Side-chain changes in a nanobody against a Bacteroidales DUF4248 protein

The target was a DUF4248 domain-containing protein from Bacteroidales, possibly a single domain of it: MENFKIRAYGIGELACCYFPDITVGAARRKLMYWISLQPDLVAALRASGFNGRVRSFLPVQVRLIVEALGEP

The starting binder was a nanobody (VHH) of 123 residues: QVQLQESGGGLVQAGGSLRVSCAASGRTSGILMTAWFRQAPGKEREFLAAMTTDGLTNYGDSVRGRFTISRDYAKNSVDLQLDGLRPEDTAVYYCAALVLLIVGRIRPLKWYWGQGTQVTVSS

Predicted complex (target, then binder):
């Protein structure tokens, strides 16, 4: 019905796209763990403005995640 | 296997403008994002701007509104237009490309860096 779109997402919002069958908190932790396994992805997210204070991914950050992990 | 060559640096008076360019060669089909950074002596490298291959952009806070990243299809380059330059913008400007490598099911990313181009802004 709906195709995944590259846009800004809340961290929990995107995580639930990847892991729809668990709680939002668990999904967020799992997504961040998957990202942490790729240091160059972590560096790319930081270079594009992601840090410990942001609660969402910018469209460019979503593109990087999807290219590294595949679409949800 | 990706080589990056920066150009367009130089000396400019405060308030002036420069355009720095980043040409990529080699196995460029895997490039996901091209970014510009700068580093002044004694300071940490600072993110300036990035553009994905499909045109999504992001800017560092210190340069938002003064610097513009763009793709020049005629030169096959990713350029950074530097406007309203100040002496504190003096630095070596680096191009970097984030490349997707596909190894089986794993999709590792790798950064490739250019050698940098000097931008000097005099008062």
């Amino acid at each position: 019905m709906e195709n995944f779109k590259i846009r800004a997402y809340g961290i929990g919002e995107l995580a639930c796209c990847y892991f729809p069958d668990i709680t939002v908190g668990a999904a967020r932790r799992k997504l961040m763990y998957w990202i942490s396994l790729q240091p160059d992805l972590v560096a790319a997210l930081r270079a594009s403005g992601f840090n410990g204070r942001v609660r969402s991914f910018l469209p460019v950050q979503v593109r990087l995640i999807v290219e590294a992990l595949g679409e949800p | 296997q990706v080589q990056l060559q920066e150009s367009g640096g130089g000396l400019v008076q405060a308030g002036g403008s420069l355009r720095v360019s980043c040409a990529a060669s080699g196995r460029t089909s895997g490039i996901l994002m091209t970014a510009w950074f700068r580093q002044a002596p004694g300071k940490e490298r600072e993110f300036l701007a990035a553009m994905t291959t499909d045109g999504l952009t992001n800017y560092g806070d210190s340069v938002r509104g003064r610097f513009t990243i763009s793709r020049d299809y005629a030169k096959n380059s990713v350029d950074l237009q530097l406007d309203g330059l100040r002496p504190e913008d003096t630095a070596v400007y680096y191009c970097a490309a984030l490349v997707l490598l596909i190894v089986g099911r794993i999709r590792p990313l790798k950064w490739y860096w250019g050698q940098g181009t000097q931008v000097t802004v005099s008062s």

The site was largely helical, with the target's D40, L41, A44, A47 and S48 in one stretch and its P59, V60, R63, L64, E67 and A68 in another. All three of the nanobody's CDR loops reached it, as did framework residues F37 and F47. Residues are numbered sequentially along each chain, without an antibody numbering scheme.

Every structure and effect on binding described here was computed, and none was measured. Each variant was made from, and compared with, the baseline, meaning the best design up to that point.

1. The change L109N replaced a CDR3 leucine that rested against the target's L41 and A68. The mutant looked like a step backward in predicted binding. It could not be placed on the target with confidence, so its contacts were unknown. Asparagine is about as large as leucine but polar, and probably suited these two nonpolar neighbors poorly.

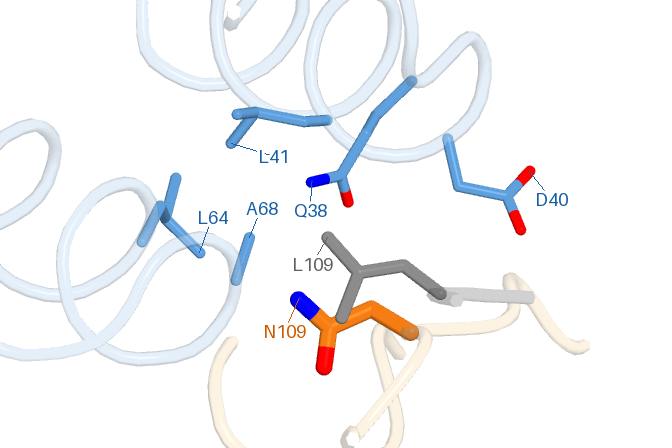
L109N near the target's Q38, L41 and A68, with the old side chain gray, the new one orange and target residues blue. These views use one predicted model apiece and draw its polar contacts as dashes; only those that persist from model to model count as bonds in the text.

2. M33V shortened a CDR1 methionine that lay against the target's L64. As a result, predicted affinity was lost, and no reliable arrangement of the complex emerged. Valine is still hydrophobic, but it is short and branches close to the backbone, so it may have lacked methionine's reach and flexibility.

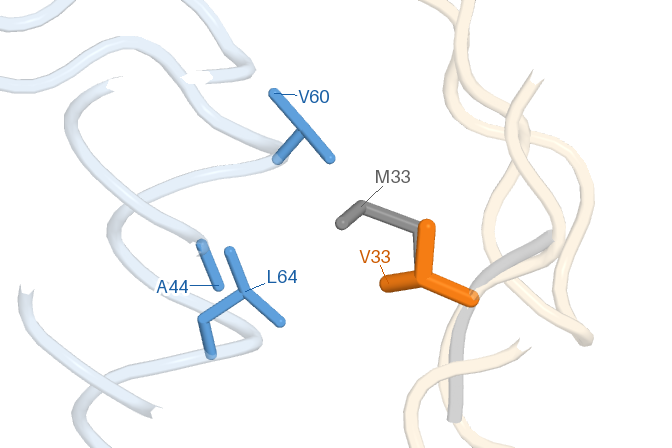
M33V with the target's A44, V60 and L64.

3. M33N put a small amide in place of the same methionine beside the target's L64. This variant was predicted to engage the target less strongly than the baseline did, and its position was also uncertain. Both replacements were shorter than methionine, which suggested that length mattered here, with asparagine's polarity a possible further cost.

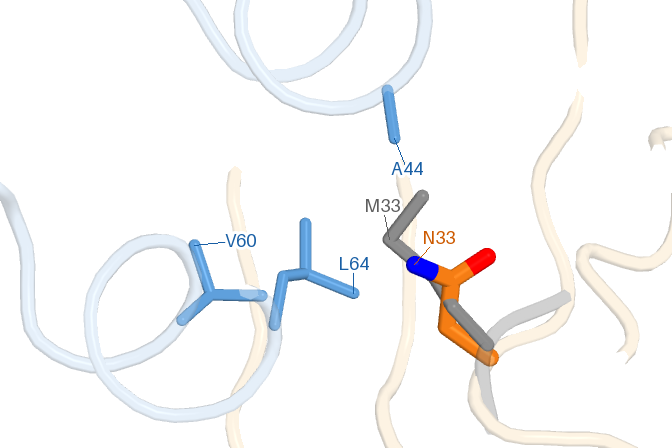
M33N laid onto the earlier design's pose, with the target's A44, V60 and L64.

4. L109R returned to the CDR3 leucine that met the target's L41 and A68, this time introducing a long, positively charged side chain. In the prediction, it looked like a setback, with no trustworthy binding geometry. Arginine, like asparagine, gives up favorable interactions with water when pressed against hydrocarbon. The two results pointed to a need for a nonpolar residue here.

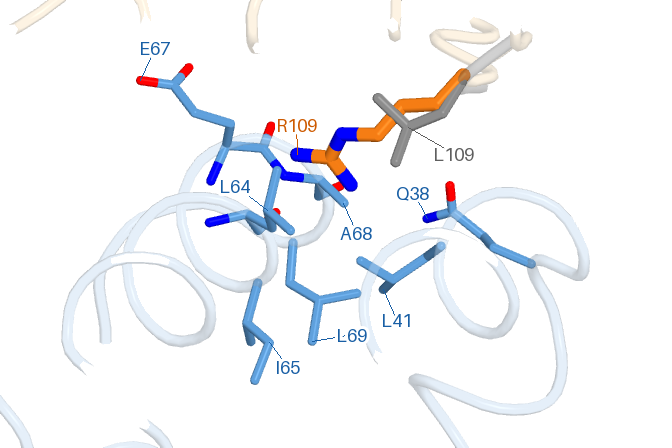
L109R laid onto the earlier design's pose, with target residues including L41, L64, E67 and A68.

5. W111V exchanged a CDR3 tryptophan, which covered the target's D40 and A44, for valine. Computed affinity fell as a result, and how the variant would sit remained unresolved. Alanine's small side chain lets a broad ring lie close to a helix, and valine probably could not cover the same area.

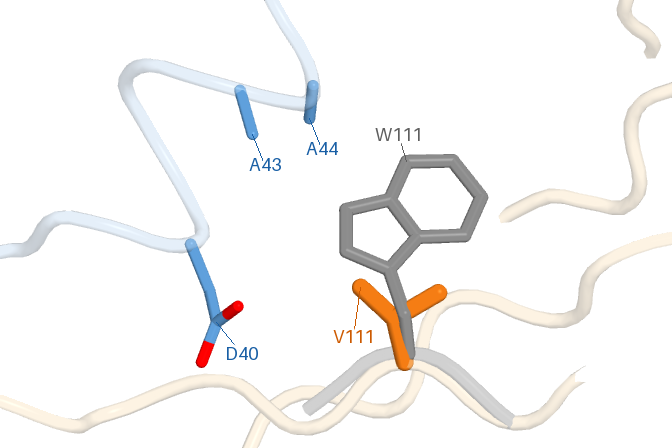
W111V laid onto the earlier design's pose, with the target's D40, A43 and A44.

6. L32H placed histidine in CDR1, where leucine had leaned on the target's E67. The variant was predicted to bind less strongly than the baseline, and it had no dependable placement. A nearby glutamate can make histidine seem attractive, but histidine is mostly uncharged at neutral pH, and its rigid ring may have fitted awkwardly.

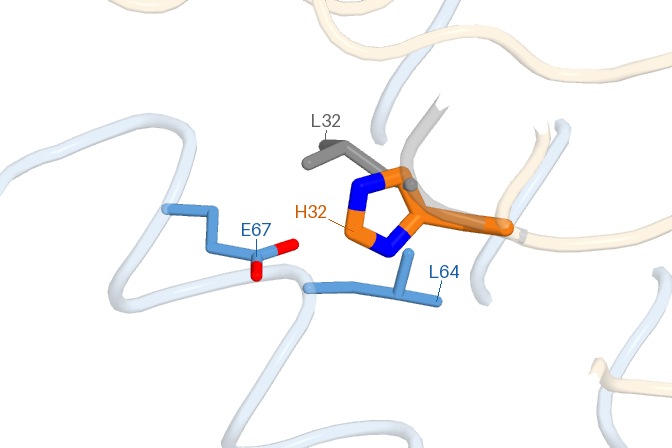
L32H with the target's L64 and E67.

7. L32Q tried a flexible amide in place of that same leucine next to the target's E67. Honestly, the modelled effect looked like a wash, and the baseline stayed. Q32 still touched E67, while the binder's L98 gained contact with the target's L64 and the backbone of its L109 formed a hydrogen bond to the target's Q38. These additions brought no clear benefit. Since glutamine was tolerated, polarity alone was unlikely to explain the histidine result.

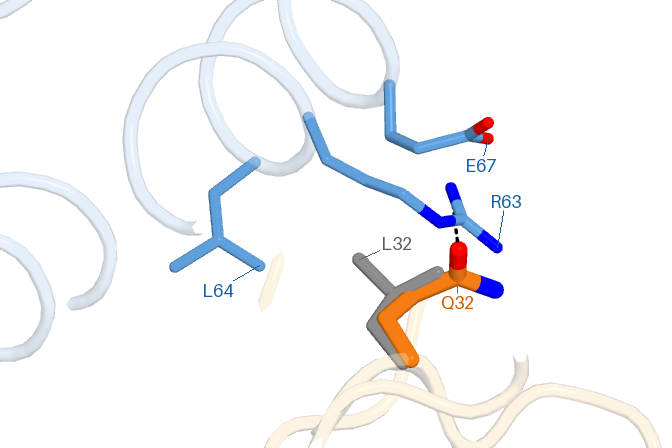
L32Q with the target's R63, L64 and E67.

8. L56Y introduced tyrosine in CDR2, where leucine had contacted the target's P59 and V60. The result was a large gain in predicted affinity, and this variant became the baseline. Y56 lay against the target's S48, L58 and V60 and made a hydrogen bond to the backbone of S48. The binder's M33 also came into contact with S48. Tyrosine probably suited this spot because it combines a ring for covering nonpolar surface with a hydroxyl for pairing with exposed backbone.

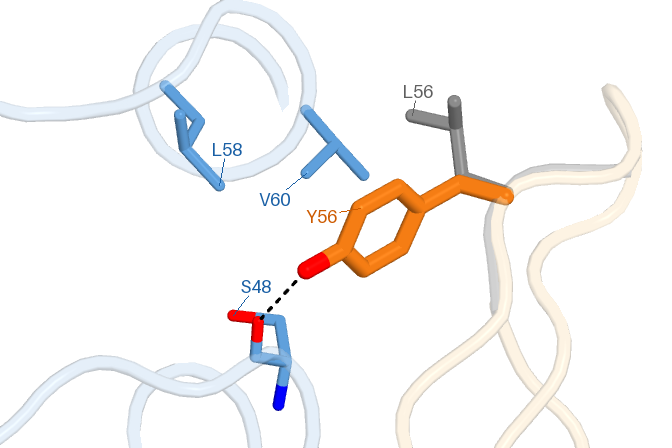
L56Y with the target's S48, L58 and V60, the old binder laid onto the new pose.

9. L32I, made with Y56 in place, swapped the CDR1 leucine touching the target's E67 for its isomer. The variant was expected to engage the target about as strongly as the baseline did, and it was not kept. I32 only grazed the target's L64, and the binder's M33 lost its contact with S48. Position 32 apparently needed no particular contact, although it had not accommodated histidine's ring.

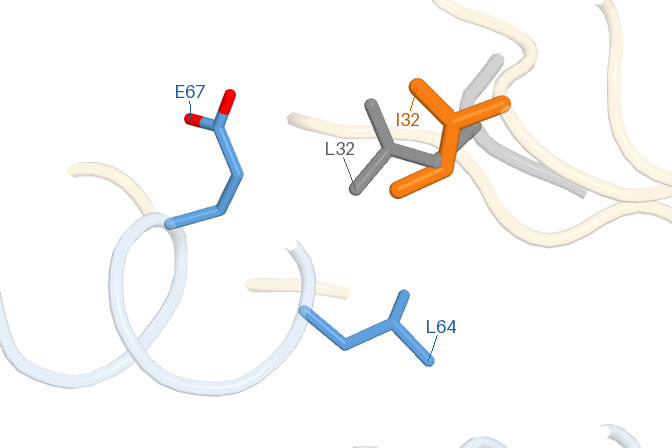
L32I with the target's L64 and E67.

10. Y56I replaced the CDR2 tyrosine that touched the target's S48, L58 and V60 and hydrogen-bonded to the S48 backbone. This looked like a long step backward in predicted binding. I56 retained only the V60 contact, and the binder's M33 and A50 parted from the target's S48 and A47, respectively. Both leucine and isoleucine had now fared far worse than tyrosine, so hydrophobicity alone seemed insufficient. The variants did not separate the value of the ring from that of the hydroxyl.

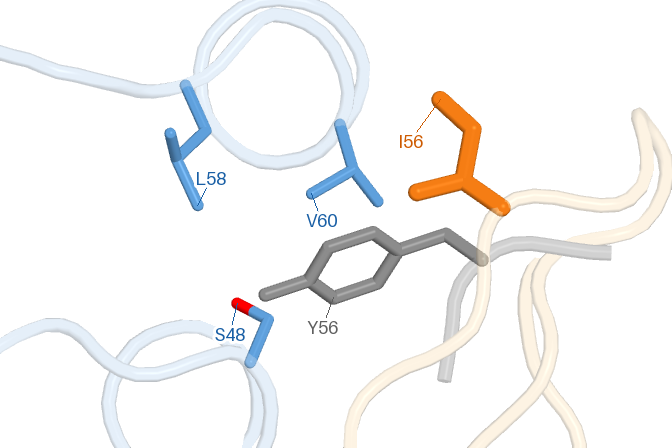
Y56I with the target's S48, L58 and V60.

11. L100P put proline into CDR3 in place of a leucine that rested on the target's E67. Predicted affinity rose as a result, and the new baseline carried both Y56 and P100. The proline itself only brushed E67, and the new contacts appeared further along the loop. The binder's L109 met E67 and made a backbone hydrogen bond to the target's Q38, while the backbone of W111 bonded to the target's D40. Proline restricts backbone rotation, so it may have held the loop in a shape that fitted better.

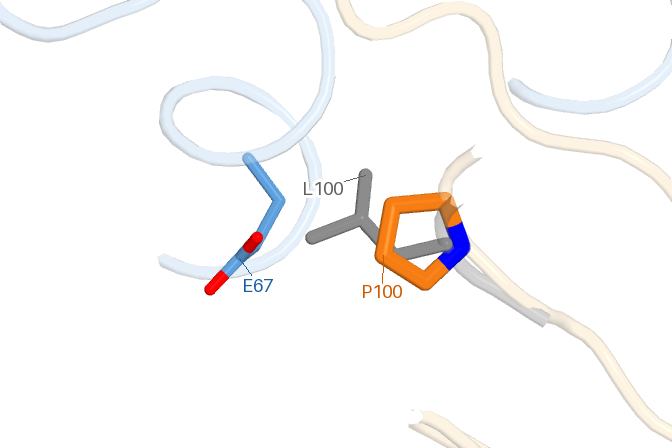
L100P with the target's E67.

12. P108F replaced a CDR3 proline that had only light contact with the target's Q38. The variant was predicted to engage the target more strongly than the baseline did, and F108 was carried forward with Y56 and P100. The new ring merely skimmed the target's Q38 and A68. Its neighbor in the binder, R107, gained two hydrogen bonds, one from its own backbone to Q38 and one to the backbone of the target's E67. Removing proline may have freed this part of the loop to settle against the target.

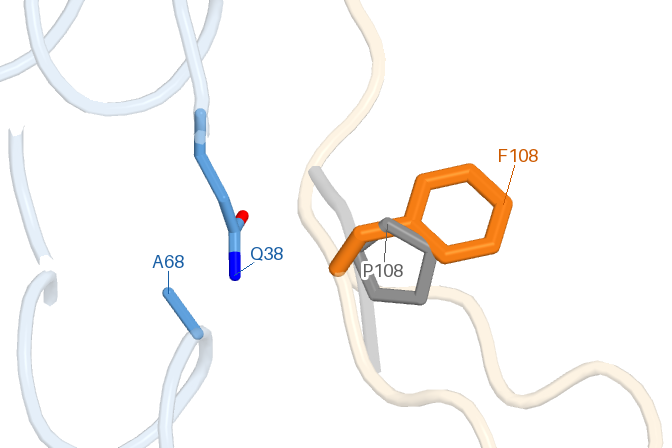
P108F with the target's Q38 and A68.

13. F108M exchanged that phenylalanine, at the fringe of the target's Q38 and A68, for methionine. In the prediction it looked like a draw, so F108 stayed. M108 made the same faint contacts. An aromatic ring thus seemed unnecessary, consistent with the earlier gain having come from the removal of proline.

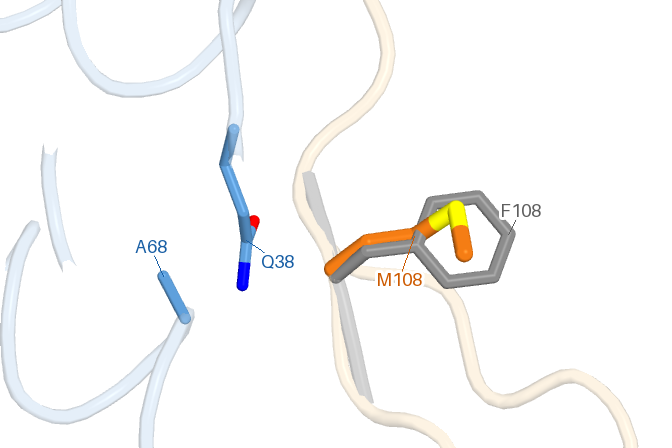
F108M with the target's Q38 and A68.

14. N58I altered a CDR2 asparagine that, in the current baseline, touched the target's S48 and hydrogen-bonded to the backbone of its A47. The change cost predicted affinity. I58 still met S48, but its side chain could not make the hydrogen bond. The binder's M33 shifted from the target's S48 to L64, L32 lost contact with L64, and A50 lost contact with A47. The amide may have helped hold the neighboring residues in position.

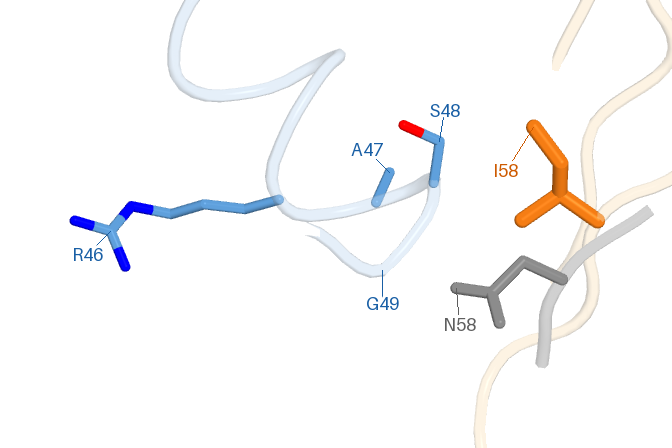
N58I with the target's R46, A47, S48 and G49.

15. N58F tried an aromatic ring in place of the same asparagine at the target's A47 and S48. This variant was predicted to bind less strongly than the baseline did. F58 touched the target's S48 and V60, but the bond to A47 was gone, as was the one from the binder's Y56 to S48. The binder's M33 and A50 again lost their contacts with S48 and A47. Both replacements suggested that extra nonpolar surface was a poor trade for a small hydrogen-bonding group here.

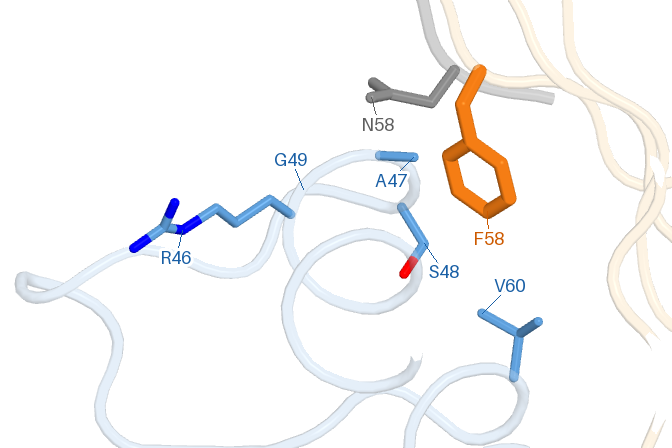
N58F with the target's A47, S48, V60 and nearby R46 and G49.

16. L98F enlarged a CDR3 leucine that sat against the target's A44. The mutant looked like a major setback in predicted binding. F98 reached the target's D40, L41, A44 and L64, and the binder's R107 gained a salt bridge with E67. However, R107 and L109 both lost their backbone hydrogen bonds to the target's Q38, and L109 came away from L41. The ring probably crowded the space and displaced the loop, costing more than its added contacts repaid.

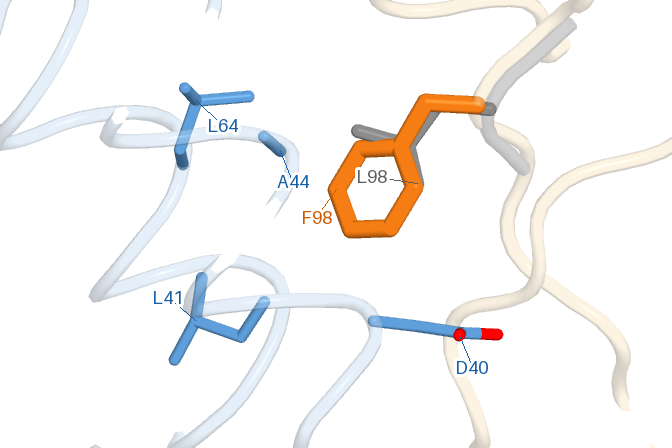
L98F with the target's D40, L41, A44 and L64.

The best design was the variant from step 12, carrying L56Y, L100P and P108F. It had a confidently modelled interface and was predicted to bind far better than the starting nanobody.

Its sequence was: QVQLQESGGGLVQAGGSLRVSCAASGRTSGILMTAWFRQAPGKEREFLAAMTTDGYTNYGDSVRGRFTISRDYAKNSVDLQLDGLRPEDTAVYYCAALVPLIVGRIRFLKWYWGQGTQVTVSS

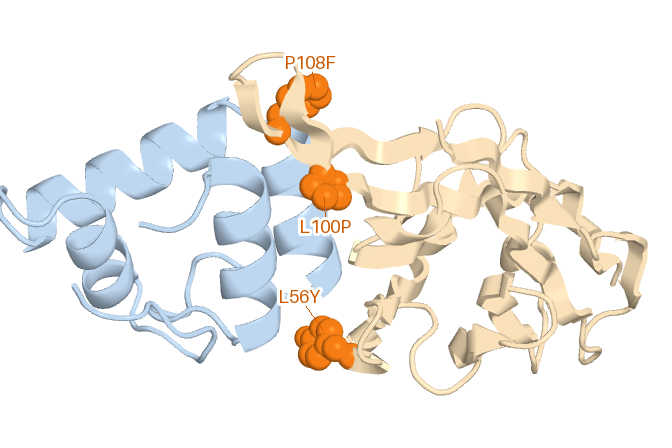
The whole final complex, with the target pale blue, the binder pale orange and the side chains that differ from the start as orange spheres.

For this target, the predictions favored a binder that covered nonpolar patches while hydrogen-bonding to the backbone beside them. In CDR2, that meant tyrosine at 56 against the target's S48, L58 and V60, and asparagine at 58 bonded to the backbone of A47. In CDR1, they favored the long methionine at 33, whereas position 32 tolerated leucine, isoleucine or glutamine. In CDR3, they favored leucine at 98 against the target's A44, leucine at 109 against L41 and A68, and a broad tryptophan at 111 over D40, A43 and A44. Loop shape also seemed to matter, with proline preferred at 100 and phenylalanine or methionine at 108.

The predictions argued against histidine at binder position 32, shorter side chains at 33 or 111, aliphatic residues at 56, nonpolar ones at 58, added bulk at 98, and polar or charged residues at 109. They also gave reason to avoid gaining contacts at the expense of the hydrogen bonds to the target's Q38, A47 and S48.